The target was the putative N-acetyltransferase YjcF from the Terrabacteria group.

Target sequence: MKVVVAVNKKEIIDNFLVRGKVFVIGQEIDYEIEFDGLDNDCTLFTAYIDEIPVGAARLYKNKVGRVATLVKYRKQGVASELMSFIEEHAKEIGLTELILNAQLYVKDFYEHLGYIPVGDIFQEAEIDHIKMKKEL

Starting nanobody, numbered sequentially along the chain: QVQLVESGGGLVRPGGSLRLSCAASGSDYIFSVMGWYRQAPGKQRELVARINARGRAKYADSVKGRFTISRDNAKNAVYLQMNSLKPEDTAVYYCNAVDSDGGVIEYWGQGTQVTVSS

Co-folded model of the target and the binder:
């Protein structure tokens, strides 16, 4: 498995392909919500298995978001490898903390990676969420 | 912790103008989408306009050419300029903000009344 900072056209397109499949098609998230115009201000991360784009994420300042794994490739450590790579990248650029919002059902995943809850559980759109952080 | 506060509603004659404002507090980051919805008595809440972080806007057909949405990412604010107001624009107007970093998270304001009356 290989994770890269997406810097060339292919890597960026692969990032958007994974997110489009997972969020827009798979979760029926509105295209304009998923692709909000911020990607030019983000660091983008793309994960590959055998040259197939299988995972994506983005980093806006110190906030991790858009973490996606293609359904076929789930439970193979793609999200863990993305998060590990993002954390090492964040350290290299001088960040001391990462934050993210998680749906409550994936809270345990982020806790195993060393993230801790910040504040109370909050509800929006009928799904419970929690803000989490990790000191680097 | 995120709070949206609307202002600028009121009573206006047909053909008049109003400018709605919505400021978000409690977020360190800009939202993916901000927008305005409205609800008249006995009707369902409907989209009026929305705008993404890049400034790309969409409008309900009933308001195109009369309403303009804009946002100020530095202030975490969204605005609705309403011109050529009609009695059918009478409603409570709600600010909406959307974050998509952990699933879709929507935030709603308390609403501001707009009344267009002779």
């Amino acid at each position: 498995m290989k994770v890269v900072v997406a810097v060339n056209k292919k890597e960026i397109i692969d990032n958007f392909l994974v997110r489009g499949k997972v969020f827009v098609i798979g979760q029926e998230i509105d295209y304009e919500i998923e692709f909000d115009g911020l990607d030019n201000d983000c660091t983008l991360f793309t994960a590959y298995i055998d040259e197939i784009p299988v995972g994506a994420a983005r980093l806006y300042k110190n906030k991790v978001g858009r973490v996606a794994t293609l359904v076929k490739y789930r439970k193979q450590g793609v999200a863990s490898e993305l998060m590990s790579f993002i954390e090492e990248h964040a350290k290299e650029i001088g960040l001391t903390e990462l934050i993210l919002n998680a749906q409550l059902y994936v809270k345990d995943f982020y806790e195993h990676l060393g993230y801790i809850p910040v504040g109370d559980i909050f509800q929006e759109a009928e799904i419970d969420h929690i803000k989490m952080k990790k000191e680097l | 912790q995120v709070q949206l506060v609307e202002s600028g509603g009121g009573l206006v004659r047909p053909g008049g103008s109003l400018r709605l404002s919505c400021a978000a507090s409690g977020s360190d980051y800009i939202f993916s989408v901000m927008g305005w919805y409205r609800q008249a008595p006995g009707k369902q809440r409907e989209l009026v306009a929305r705008i993404n972080a890049r400034g790309r806007a969409k409008y309900a057909d009933s308001v195109k050419g009369r309403f303009t949405i804009s946002r100020d990412n530095a202030k975490n604010a969204v605005y609705l300029q309403m011109n050529s107001l009609k009695p059918e624009d009478t409603a409570v107007y709600y600010c909406n903000a959307v974050d998509s970093d952990g699933g879709v998270i929507e935030y709603w304001g308390q609403g501001t009344q707009v009344t267009v009356s002779s």

Binding was never measured; every structure and outcome described here came from a prediction model.

The first mutant, Arg54Gly in CDR2, was predicted to bind more tightly than the starting design. The arginine had rested against target Gly37. With glycine there, the main chain hydrogen-bonded to that of target Asp36, and binder Asn52 gained a hydrogen bond to the backbone of target Glu32. Removing the side chain probably let the two loops meet backbone to backbone. This mutant became the running best.

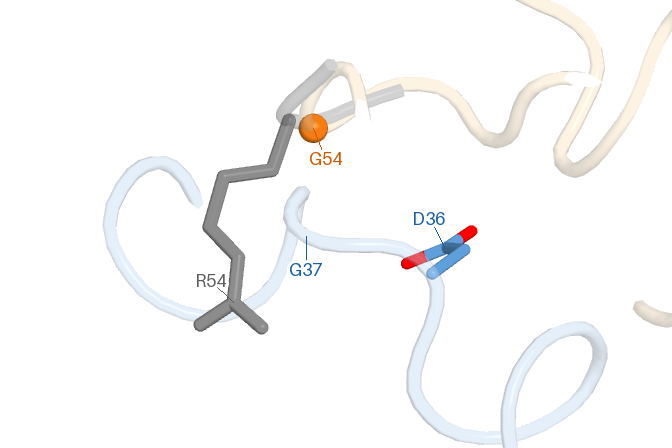
Arg54Gly beside target Asp36 and Gly37, with the old side chain in gray, the new residue in orange and target residues in blue. The close-ups each come from a single predicted structure, whose polar contacts are dashed; the text follows the consensus of the predictions, so the two can differ.

Lys58Ser, also in CDR2, left the predicted affinity about the same and was not kept. The lysine had formed a salt bridge with target Glu32, whereas serine made no lasting contact. Binder Arg50 lost its bridge to that glutamate too, but binder Arg56 formed one, so a neighboring positive charge may have covered the loss.

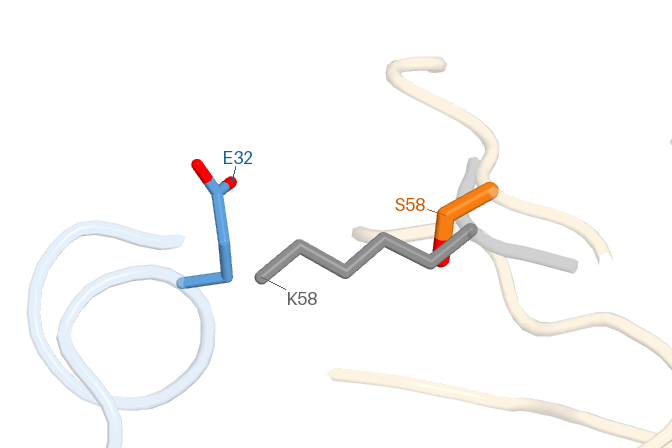
Lys58Ser with target Glu32.

In CDR3, Asp101Ser ranked level with the running best, which stayed in place. The aspartate had been salt-bridged to a basic cluster on the target, made up of Arg58, Lys63 and Arg66. Serine gave this up and hydrogen-bonded to the backbone of target Asn101. Apparently a small polar residue with a different partner could stand in for the charge.

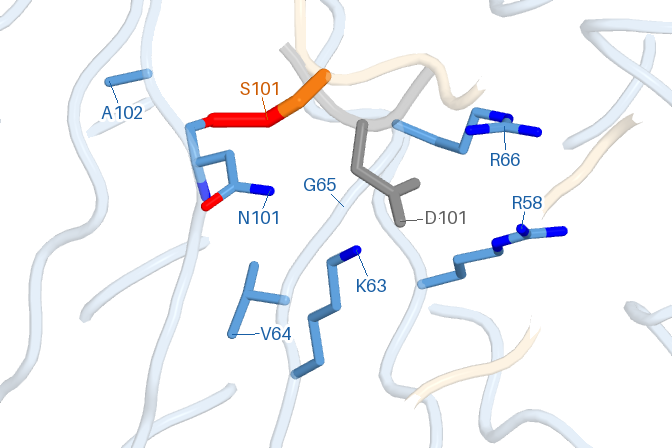
Asp101Ser among target Arg58, Lys63, Arg66 and Asn101.

Asp101Leu was predicted to bind more weakly and was dropped. Leucine touched target Lys63 but could replace none of the salt bridges, and binder Gly102 lost its backbone hydrogen bond to target Gln103. Unlike serine, it offered no polar group in exchange, a likely drawback among so many charges.

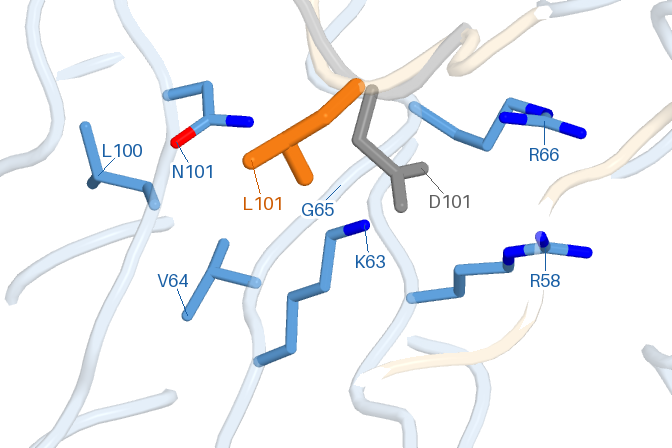
Asp101Leu near target Arg58, Lys63 and Arg66.

Ile30Pro in CDR1 raised the predicted affinity and joined Gly54 in the running best. Isoleucine had lain against target Leu38; proline kept that contact and also reached target Tyr60. Its compact ring plausibly suited this hydrophobic patch, and it may have stiffened the loop as well.

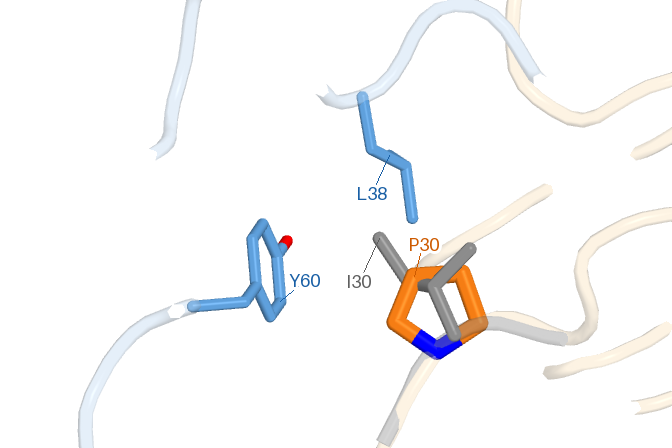
Ile30Pro against target Leu38 and Tyr60.

Gly102Leu in CDR3 ranked worse and was set aside. The glycine backbone had hydrogen-bonded to target Gln103 and His129. Leucine traded those bonds for contacts with target Val67, Leu100, Ala102 and Tyr110, while binder Asp101 lost its salt bridge to target Arg66. The added hydrophobic contact seems not to have paid for the polar interactions it displaced.

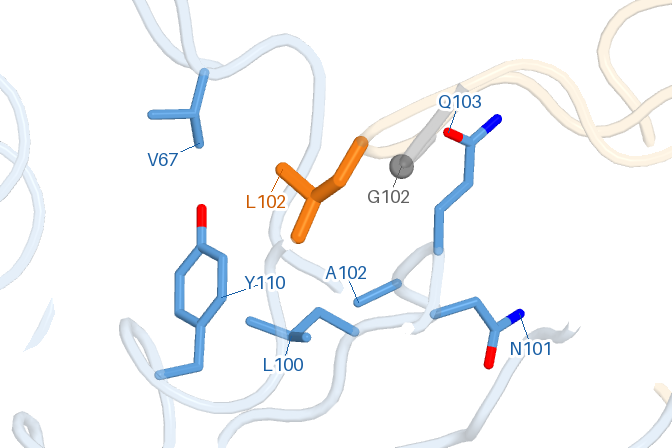
Gly102Leu with target Val67, Leu100, Ala102, Gln103 and Tyr110.

Ser32Asp in CDR1 was far less likely to bind, by the model, and was rejected. The serine had hydrogen-bonded to both Asp36 and Arg66 of the target. Aspartate formed salt bridges with target Arg58 and Arg66, but it also put a negative charge next to Asp36, and several CDR3 contacts disappeared. Repulsion and extra bulk may both have counted against it.

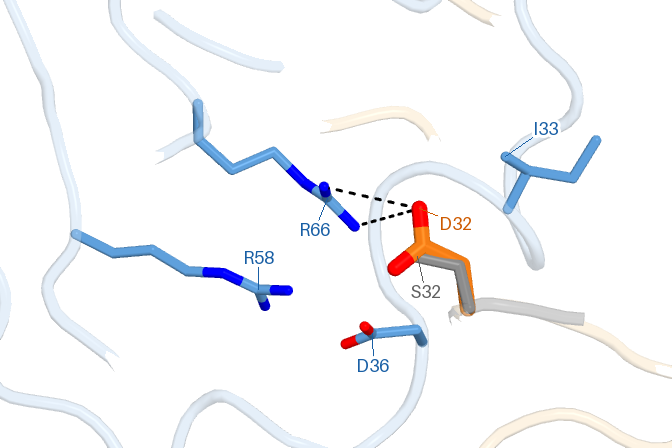
Ser32Asp among target Ile33, Asp36, Arg58 and Arg66.

Predicted affinity was much lower for Tyr29Met + Pro30Ile + Ile105Leu, and none of these was retained. In CDR1, tyrosine had spread across target Tyr60, Lys61, Lys63 and Ile99 and hydrogen-bonded to Asn62; methionine kept only Lys63 and Ile99. Isoleucine at binder position 30 touched target Tyr60 but not Leu38. In CDR3, Leu105 preserved the contacts with target Asn101, Phe122 and His129 but lost Glu124. Reversing the earlier proline substitution probably contributed, as may the loss of the aromatic ring, but their shares could not be separated.

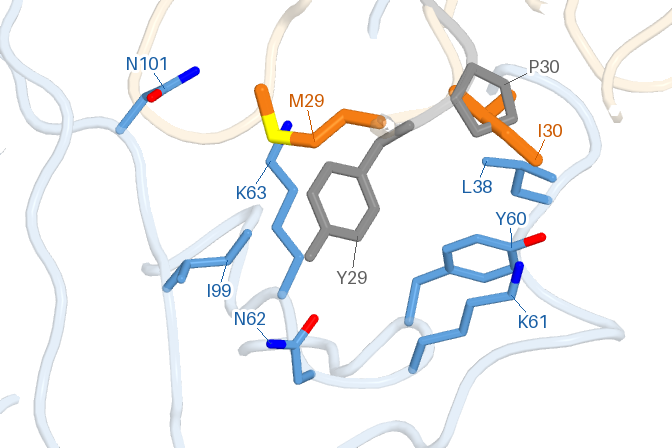
Tyr29Met and Pro30Ile near target Leu38, Tyr60, Asn62, Lys63 and Ile99.

Ser32Thr + Asn52Arg + Gly102Arg ranked far below the running best and was discarded. Threonine touched target Ile33 and Asp36 without making the serine's hydrogen bonds. Binder Arg52 kept the asparagine's contact with target Asp36 and added Glu32 and a hydrogen bond to the Phe35 backbone. Binder Arg102 reached target Val67 and retained the backbone bond to Gln103, but not the one to His129. All three residues had grown, so crowding was plausible, though none could be blamed individually.

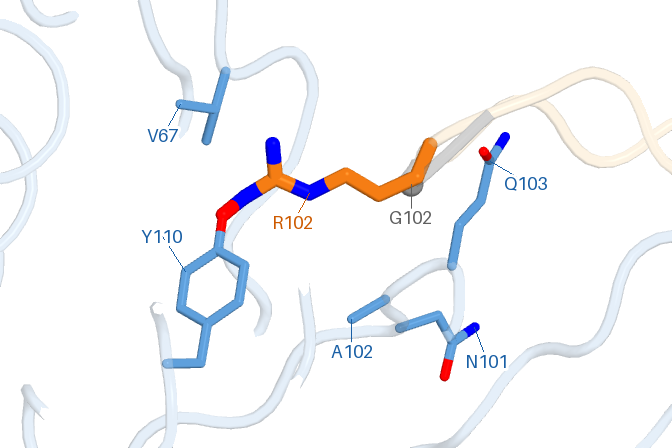
Gly102Arg near target Val67, Gln103 and Tyr110.

Asp99Pro in CDR3 was predicted to bind much more weakly and was not adopted. The aspartate had made a salt bridge to target Lys63 and a hydrogen bond to target Asn101, whereas proline had no consistent partner. Binder Val98 also came away from target Ile33, suggesting that the ring disturbed the loop besides removing a useful charge.

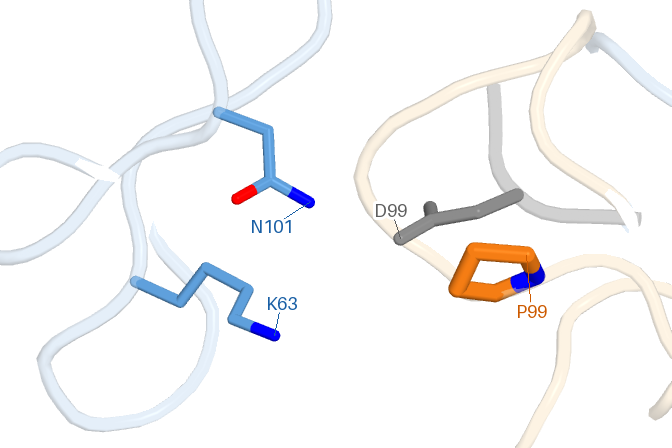
Asp99Pro with target Lys63 and Asn101.

Lys58Arg + Ser100Ala + Gly102Gln made no appreciable difference to the ranking, so the running best stood. The new arginine left target Glu32 and only grazed target Asp30. Alanine preserved the hydrogen bond from binder position 100 to target Arg66, which used the binder's main chain and needed no hydroxyl. Glutamine exchanged the glycine's backbone bonds for contact with target Val67 and a hydrogen bond to Tyr110, while binder Asp101 lost its bridge to target Arg66. Gains and losses may have canceled.

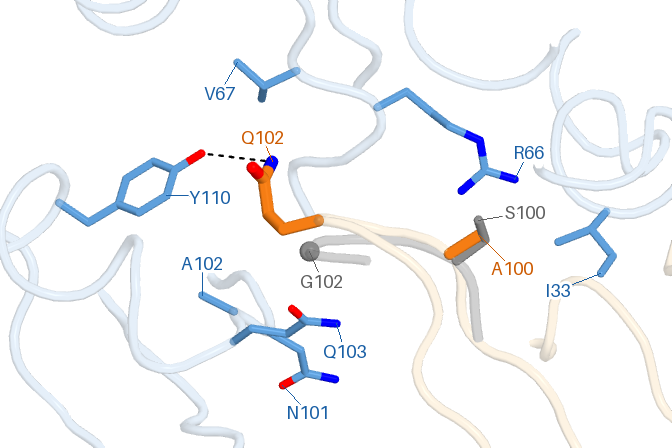
Gly102Gln and Ser100Ala with target Arg66, Val67, Gln103 and Tyr110.

With Gly54Ile, predicted affinity fell, and the glycine stayed. Isoleucine leaned on target Gly37, much as the original arginine had, and the main-chain hydrogen bond to target Asp36 was lost. Since a charged and a hydrophobic residue both trailed glycine, bulk or backbone freedom probably mattered more here than side-chain chemistry.

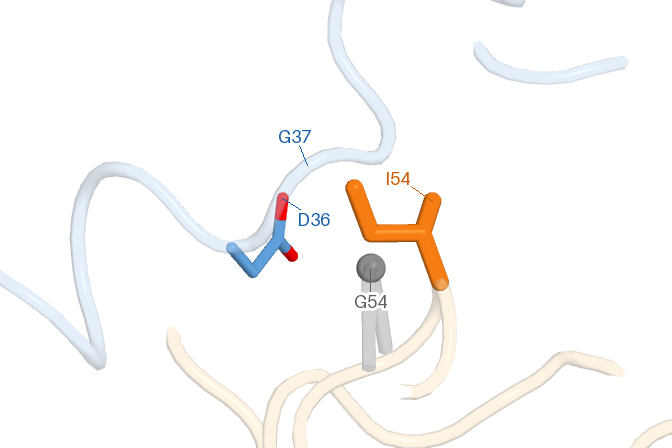
Gly54Ile beside target Asp36 and Gly37.

Ser100Ala + Gly102Ala + Glu106Asp, all in CDR3, ranked better and became the running best. Binder Ala100 again kept the backbone bond to target Arg66. Binder Ala102 gave up the glycine's hydrogen bonds and settled against target Asn101. Glu106 had scarcely reached target Glu124, whereas Asp106 lay against it and hydrogen-bonded to it through the binder's backbone, despite their shared negative charge. Binder Asp101 also gained a salt bridge to target Arg58 and a main-chain bond with Arg66. The loop may have seated better as a whole, but no single substitution could be credited.

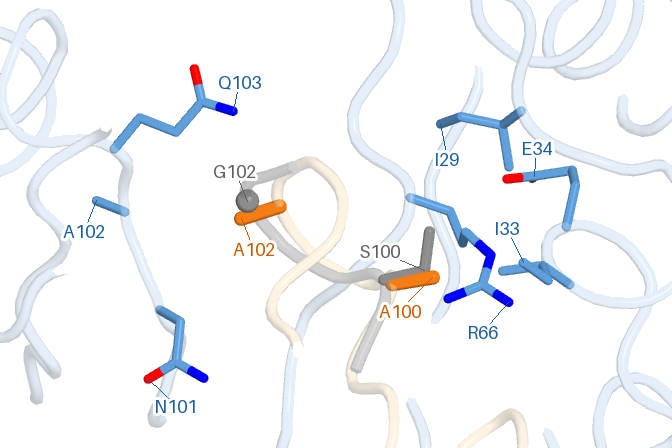
Gly102Ala and Ser100Ala near target Arg66, Asn101 and Gln103.

Lys58Arg + Asp99Glu + Val104Leu was predicted to bind about as tightly as the running best and was not carried forward. Each replacement took over its predecessor's job: arginine paired with target Glu32, glutamate held target Lys63 and Asn101, and leucine touched target Ile29. These positions seemed to tolerate a slightly larger residue of the same character.

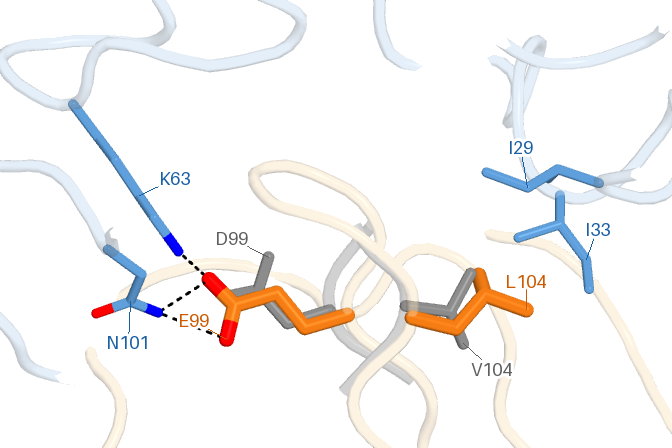
Asp99Glu and Val104Leu with target Ile29, Lys63 and Asn101.

Asp101Trp was much less likely to bind, by the model, and was rejected. The indole stretched across target Leu38, Arg58, Tyr60, Lys63 and Gly65, and the main-chain bond with Arg66 survived, but the aspartate's salt bridges were gone. Taken with the serine and leucine results, this suggested that the basic cluster accepted small polar residues and disfavored large hydrophobic ones, however much surface they covered.

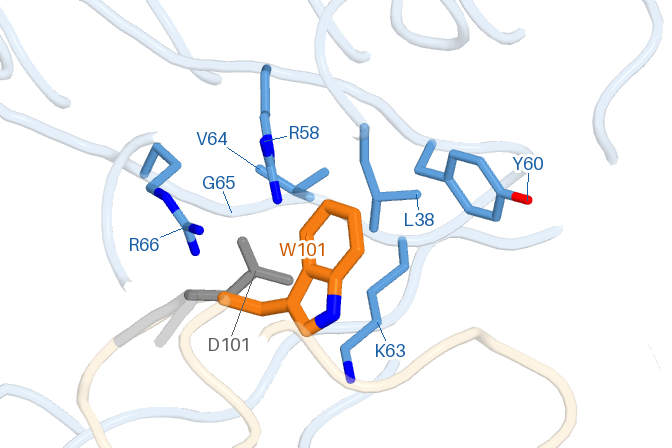
Asp101Trp among target Leu38, Arg58, Tyr60, Lys63 and Arg66.

Ser32Asn sharply lowered the predicted affinity, so serine remained. Asparagine still hydrogen-bonded to target Asp36 but no longer to Arg66, a modest change in contacts that did not fully explain so large a drop. Because asparagine is neutral, repulsion could not be the whole story at this position; more likely the site needed the size and geometry of serine's hydroxyl.

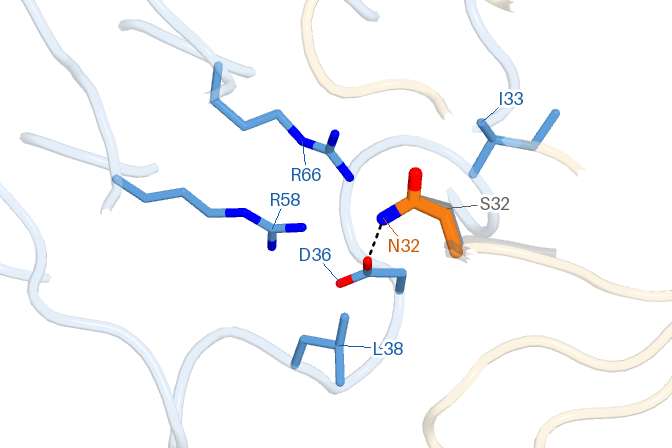
Ser32Asn near target Asp36 and Arg66.

Lys58Arg on its own ranked about the same as the running best and was not kept. Arginine maintained the salt bridge to target Glu32 and added some side-chain contact with it, while binder Ala102 gained a backbone bond to target His129. Together with the serine result, this marked binder position 58 as permissive.

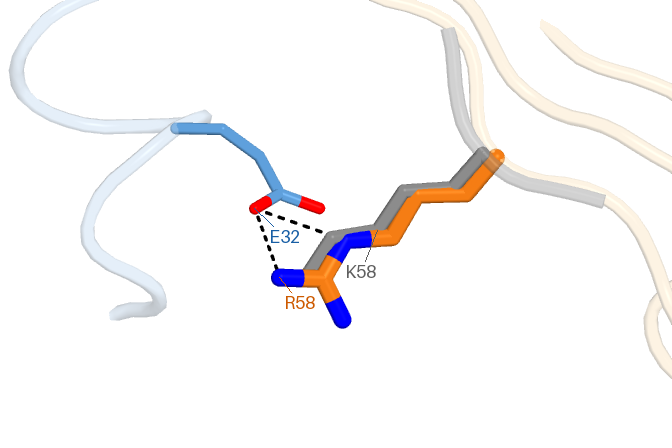
Lys58Arg with target Glu32.

The best design overall was therefore Ile30Pro + Arg54Gly + Ser100Ala + Gly102Ala + Glu106Asp. It ranked far better than the starting nanobody, and the model was confident in its interface.

Final sequence: QVQLVESGGGLVRPGGSLRLSCAASGSDYPFSVMGWYRQAPGKQRELVARINAGGRAKYADSVKGRFTISRDNAKNAVYLQMNSLKPEDTAVYYCNAVDADAGVIDYWGQGTQVTVSS

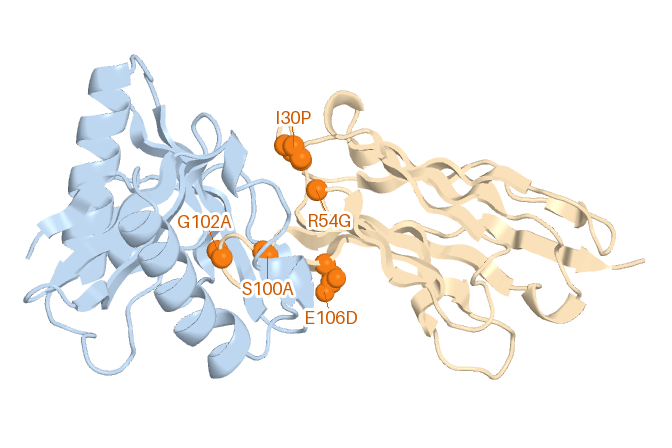
The final complex, with the target in pale blue, the binder in pale orange and the side chains that differ from the start as orange spheres.

Against this target, the predictions favored a close fit around Asp36 and the basic cluster of Arg58, Lys63 and Arg66. On the binder, that meant serine at 32 to link target Asp36 and Arg66, glycine at 54 to allow main-chain pairing, an acidic residue at 99 for target Lys63, and aspartate at 101, where serine was also tolerated. Proline at binder position 30 suited target Leu38 and Tyr60. Tyr29 and Ile105 made broad contacts at either side, although neither was tested alone. Alanines at 100 and 102 with aspartate at 106 were favored as a set. Target Glu32 was met by basic CDR2 residues, of which Lys58 appeared dispensable.

The predictions argued against enlarging binder positions 32 or 54, putting proline at 99, or placing bulky hydrophobic side chains at 101 or 102. Extra contact area brought no predicted benefit where it displaced well-placed hydrogen bonds and salt bridges.